A small helical binder faces a mixed chemical problem on the DM2 domain-containing protein of Tetrabaena socialis. The site sets aromatic rings among arginines and lysines, so covering its nonpolar surface means approaching charged groups as well. No experimental measurements are used here; structures and binding effects alike are computational predictions.

The target sequence is: MRRSIWEQDTQCAISDQLADFLHISRGTRISRVAVTRLINEYIKARNLRDPQDRYKILPDKGLADLFGATTGVTFFNYQKFLTAHFLSRPTIFQSRTVDR

The starting binder is: NSLEEFKKALEKAFEEFKKELKEKGLKVYFIPVLKEWYDMALEIFKKDPKKQEEILKMFKEGASEYIDIIEKELKNQ

Predicted starting complex, target first:
């Protein structure tokens, strides 16, 4: 099954650091949505949620290096810590004005 | 019950953000992320219902911030 058309339409160039963190080839274009899903899987697999406040994230060394932050990180606010890793404007279908 | 009331408030916020995204031409960037946040908000509420106002506030603030991030990325390259 192909990935969602929406994810394909929003692919960006990403930093080498982010590509390495995700274990994908440098130069791979990927959407912010797909990156978010992979990071959420990483957080779950490594048990990085605060046991008391489950919306809070306690980054390990790798995630902290990626975010550039170790405190104040939540599931709802970590998108801003990813922005430096998206090196190009997201690719969007050329007719985005059609959705207006 | 309090779960159903929280779900209604969360769904209302979710639908309002979907409308804003459509108006701004941004829906493709946000709906999958917002759905994951919706599921997370429900999970957190079920574990600690007394935090319902805090959870809803964080959901709304996070969504607004995310919209701003994506909007700036599309406009500023």
């Amino acid at each position: 099954m192909r990935r969602s058309i929406w994810e394909q339409d929003t692919q960006c160039a990403i930093s080498d650091q982010l590509a390495d963190f995700l274990h994908i080839s440098r130069g791979t274009r990927i959407s912010r949505v797909a990156v978010t899903r992979l990071i959420n899987e990483y957080i779950k697999a490594r048990n990085l949620r605060d046991p008391q406040d489950r919306y809070k994230i306690l980054p390990d060394k790798g995630l902290a290096d990626l975010f550039g932050a170790t405190t104040g990180v939540t599931f709802f606010n970590y998108q801003k810590f990813l922005t430096a890793h998206f090196l190009s404007r997201p690719t969007i279908f050329q007719s985005r004005t059609v959705d207006r | 019950n309090s779960l159903e009331e929280f779900k209604k408030a969360l769904e209302k916020a979710f639908e309002e953000f979907k409308k804003e995204l459509k108006e701004k031409g941004l829906k493709v960037y946000f709906i999958p992320v917002l759905k994951e946040w919706y599921d997370m908000a429900l999970e957190i509420f079920k574990k600690d219902p007394k935090k319902q106002e805090e959870i809803l506030k964080m959901f709304k603030e996070g969504a607004s911030e995310y919209i701003d991030i994506i909007e700036k990325e599309l406009k500023n390259q």

Each design mutates the incumbent, the best binder so far. Mutated positions always belong to the binder, and the residues they touch to the target.

The first design changes K to L at position 47, F to P at 59, G to A at 62 and E to F at 65. K47 lies near the like-charged R54, F59 and G62 graze F76, and E65 pairs with K80. This binder is predicted to bind far more weakly than the incumbent. No reliable pose emerges; proline may disrupt the third helix, though the mutations cannot be judged separately.

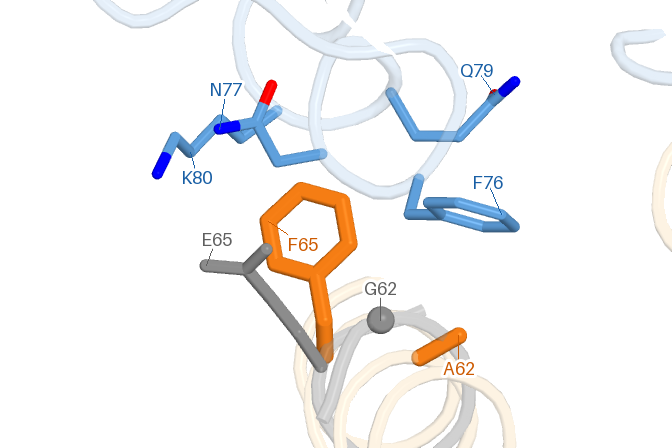
E to F at 65 and G to A at 62 are overlaid on the earlier pose near target F76 and K80, with old side chains gray, new ones orange and target residues blue. Each close-up shows one of several predicted models, with close polar atoms joined by dashes; the text follows the consensus of the predictions, so the two can differ.

Next come E to K at position 36 and W to L at 37. In the second helix, E36 hydrogen-bonds to N40, while W37 rests on F76 and hydrogen-bonds to the F75 backbone. The modelled binder appears to underperform the incumbent badly. Its placement is uncertain, but leucine cannot supply the indole's hydrogen bond, and lysine may repel target R37.

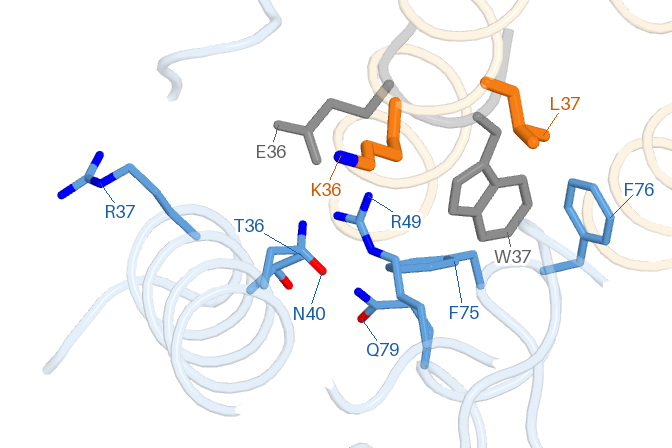
W to L at 37 and E to K at 36 are shown with target R37, N40, F75 and F76.

Another design takes K to T at position 47, K to R at 51, M to F at 58 and E to L at 65. K47 neighbors R54, K51 pairs with D53, M58 touches Y55 and F76, and E65 pairs with K80. The mutations seem to diminish predicted affinity sharply. R51 and F58 keep those partners and T47 has none, while L65 only leans on N77 and K80. The lost salt bridge and a shifted pose may both contribute.

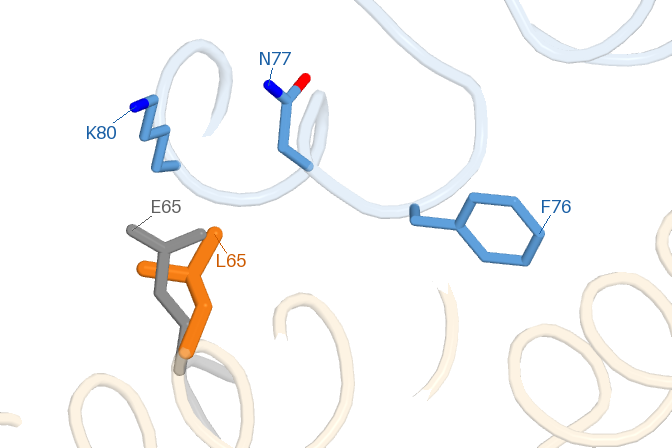
E to L at 65 is shown with target F76, N77 and K80.

The second helix receives P to G at position 32 and K to E at 35. P32 touches target V33; K35 has no lasting partner. This binder is predicted to bind more strongly, and becomes the incumbent. G32 scarcely reaches V33 and E35 remains unpaired, but binder E36 now lies against R37. Removing proline may relax the helix, and added negative charge may suit the basic surface.

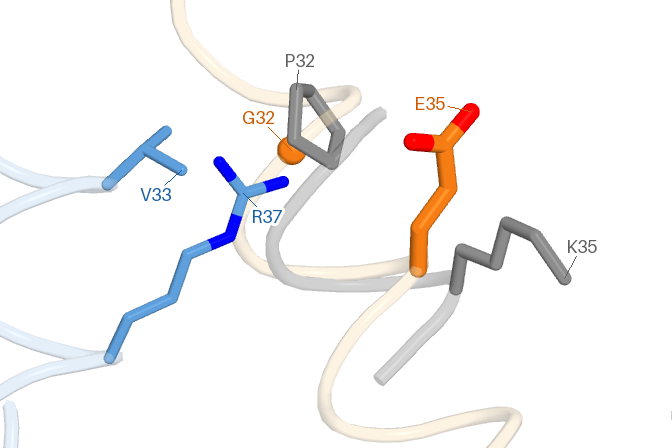
P to G at 32 and K to E at 35 are shown with target V33 and R37.

Y to S at position 29 accompanies M to I at 40. The tyrosine covers P90, and the methionine F75 and F76. The modelled binder appears to match the incumbent, which stays. S29 only brushes the target and I40 retains F75, suggesting that neither original side chain is essential.

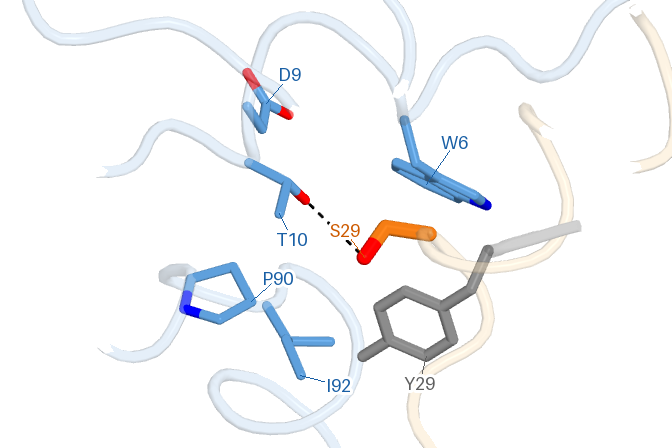
Y to S at 29 is shown with target W6, T10 and P90.

The next mutations are E to Y at position 36 and K to E at 51. E36 pairs with R37; K51, in a loop, binds D53 and the Q52 backbone. Together they seem to diminish predicted affinity. Y36 settles against N40, and E51 faces the like-charged D53, so lost charge pairing is the likely cost.

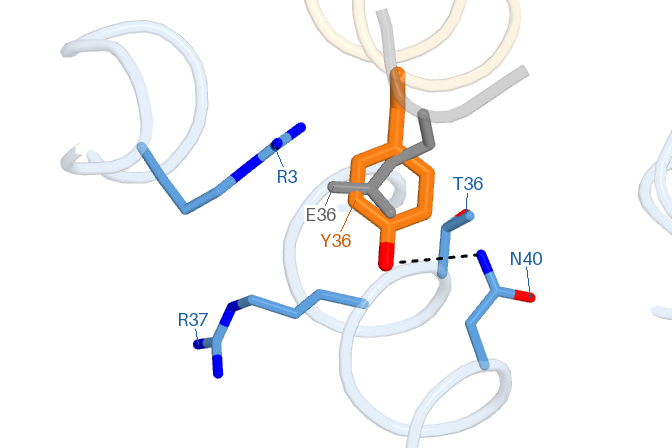
E to Y at 36 is shown with target R37 and N40.

E to I at position 43 and I to L at 70 replace a salt-bridge partner of R49 and a side chain grazing R32. This binder is expected to bind far more weakly than the incumbent. The model cannot place it with confidence. Leaving R49 without its carboxylate seems the likelier cause, though that mutation is not isolated.

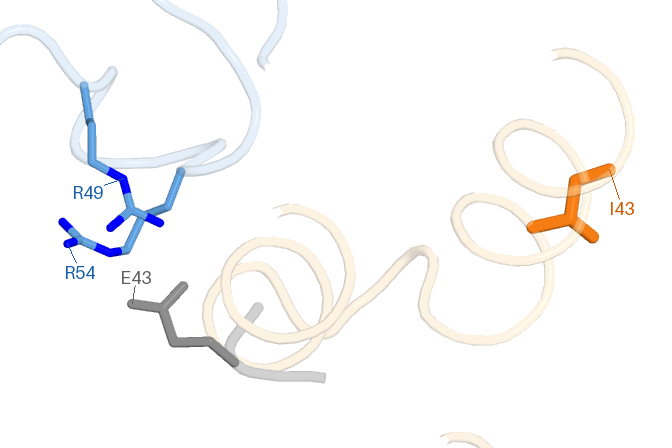
E to I at 43 is overlaid on the earlier pose beside target R49 and R54.

V to A at position 33 is paired with K to V at 47. The binder's valine nestles against target V33 and Q79, and K47 is still near R54. The binder appears to fall far short of the incumbent in the predictions, with no dependable pose. Alanine may leave a gap, while valine at 47 is poorly suited to a helix.

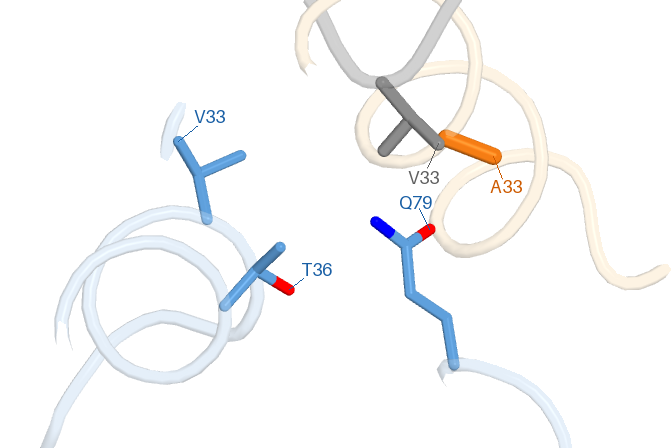
V to A at 33 is shown with target V33, T36 and Q79.

At the approach to the second helix come K to P at position 27 and Y to G at 29. K27 has no regular partner, and Y29 covers P90. The pair seems to enhance predicted affinity and is carried forward. P27 meets I92, while G29 just brushes W6. Proline may stiffen the loop while adding nonpolar contact.

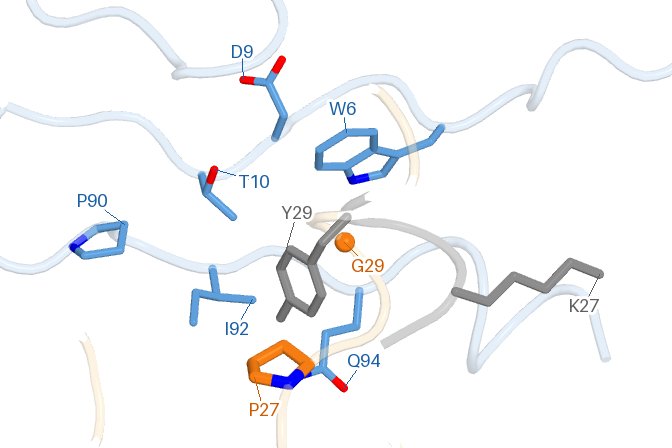
Y to G at 29 and K to P at 27 are shown with target W6, P90 and I92.

In the third helix, F to L at position 59 and E to D at 65 shorten side chains touching F76 and K80, respectively. This binder is predicted to bind more weakly than the incumbent. L59 hardly reaches F76, and D65 loses the salt bridge, suggesting that the same charge is insufficient without the reach.

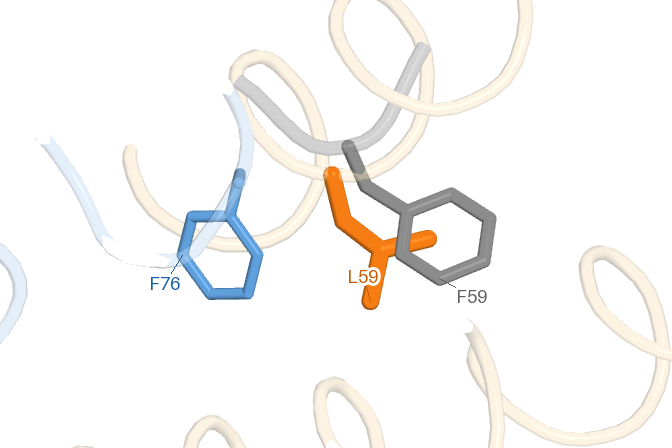
F to L at 59 is shown with target F76.

The following design combines F to Y at position 14, V to E at 28, M to I at 40 and L to Y at 74. F14 has no steady contact, V28 grazes R96, and M40 touches R49 and F75. L74 lies on P90 and I92, its backbone bonded to R89. The modelled binder appears to outbind the incumbent and replaces it. Y14 reaches M1, E28 hydrogen-bonds to W6, I40 keeps F75, and Y74 lies along R89 and P90, hydrogen-bonding to the arginine. Broader contact with the target's two ends may explain the shared gain.

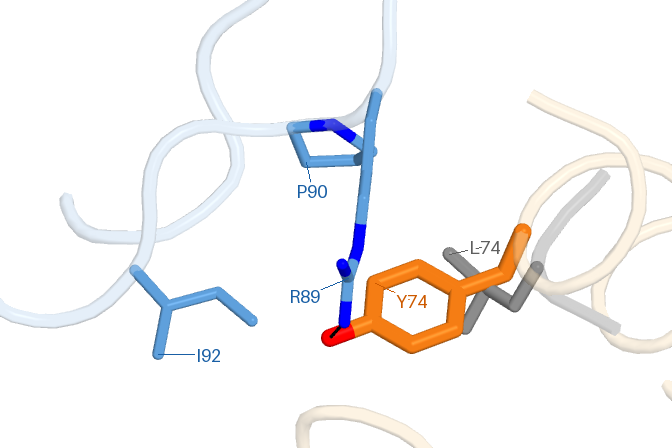
L to Y at 74 is shown with target R89, P90 and I92.

Then come G to L at position 29, D to Q at 39, K to N at 51 and M to Y at 58. G29 skims W6, T10 and V33; D39 pairs with R3, K51 with D53; M58 touches Y55 and F76. The set seems to diminish predicted affinity. L29 meets T10 and Y58 keeps both rings, but Q39 disengages and N51 trades its salt bridge for a hydrogen bond. The added bulk apparently cannot repay the lost charge pairs.

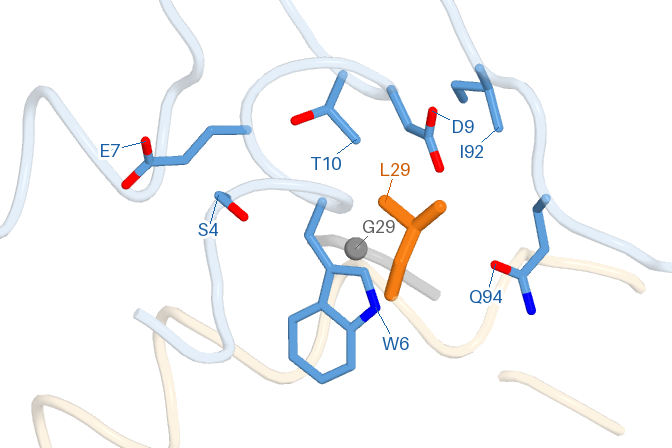
G to L at 29 is shown with target W6, T10 and I92.

E to I at position 28 and E to K at 35 replace glutamates that hydrogen-bond to W6 and to the R3–S4 stretch, respectively. This binder is predicted to bind about as strongly as the incumbent, which is kept. Neither new residue holds a contact, and binder D39 loses R3. Binder F59 regains F76, but the contacts do not fully explain the tie.

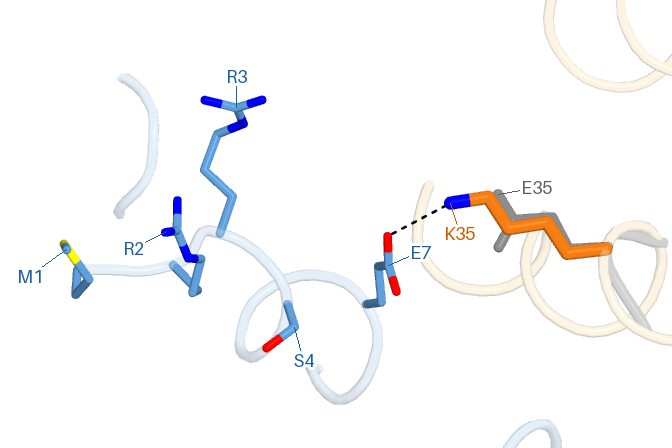
E to K at 35 is shown with target M1, R3 and S4.

M to E at position 58 and Y to E at 74 alter residues resting on Y55 and F76, and on R89 and P90, respectively. The modelled binder appears to match the incumbent and is not adopted. E58 still touches F76, and E74 hydrogen-bonds to T10. The pose shifts, and new packing by binder F30 and V33 may offset the losses.

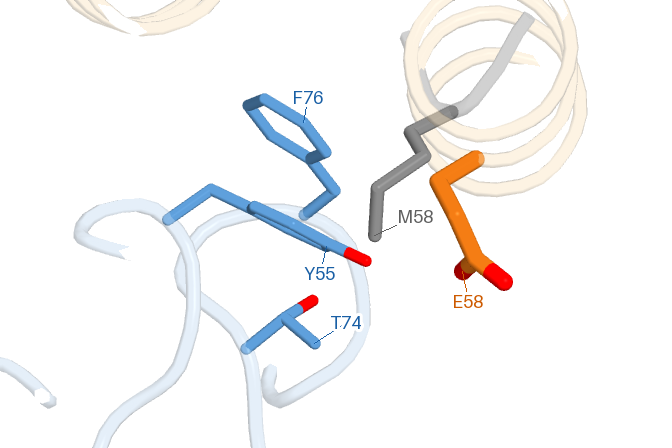
M to E at 58 is shown with target Y55, T74 and F76.

E to D at position 35 joins E to F at 73. E35 lies along M1, R3 and S4, while E73 pairs with R32 and hydrogen-bonds to T83. These mutations seem to diminish predicted affinity. In a shifted pose, D35 disengages and F73 sits among C12, F86, R89 and P90, packing that probably cannot replace the polar bonds.

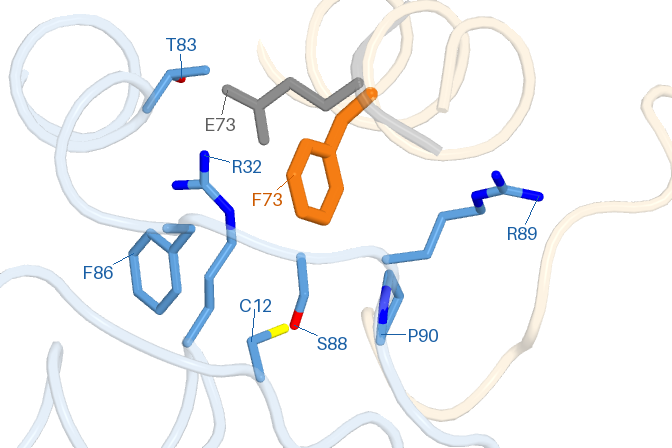
E to F at 73 is shown with target C12, R32, T83, F86, R89 and P90.

P to F at position 27 and D to Q at 39 replace the partners of I92 and R3. This binder is predicted to bind more weakly than the incumbent. The pose moves, with F27 against I5, W6 and E7, and Q39 unpaired. A looser loop or the missing salt bridge could be responsible.

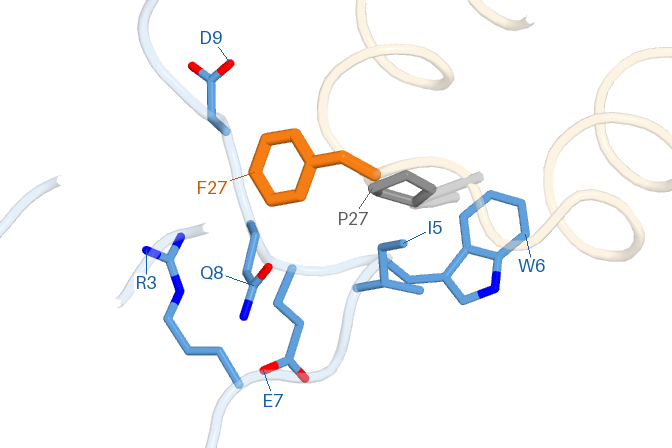
P to F at 27 is shown near target I5, W6 and E7, with the old binder overlaid on the new pose.

The best design carries Y14, P27, E28, G29, G32, E35, I40 and Y74. It has a confidently modelled interface and is predicted to bind far better than the start.

Its sequence is: NSLEEFKKALEKAYEEFKKELKEKGLPEGFIGVLEEWYDIALEIFKKDPKKQEEILKMFKEGASEYIDIIEKEYKNQ

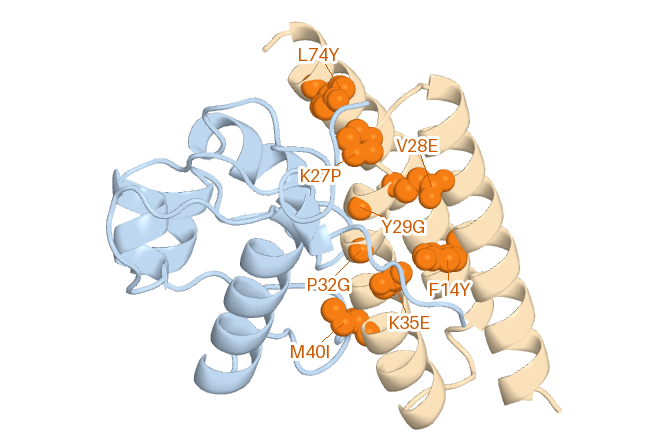
The final complex shows the target in pale blue, the binder in pale orange and the changed side chains as orange spheres.

For this target, the predictions favor a nonpolar center bordered by matched charges, though most evidence comes from combined mutations. Binder V33 and W37 pack against target V33 and F76, respectively, with the indole also bonding to the F75 backbone. Acids at binder positions 36, 39, 43, 65 and 73 meet target R37, R3, R49, K80 and R32, respectively, while binder K51 answers D53. At the edges, the models favor proline at binder position 27, little bulk at 29 and 32, and tyrosine at 74, although 28, 40 and 74 allow alternatives.

The predictions discourage removing, shortening or reversing the paired charges, shrinking the central side chains, and placing aromatics at binder position 58 or proline within the third helix. Binder K47 is also best left alone: despite its proximity to target R54, every design replacing it is predicted to fare far worse.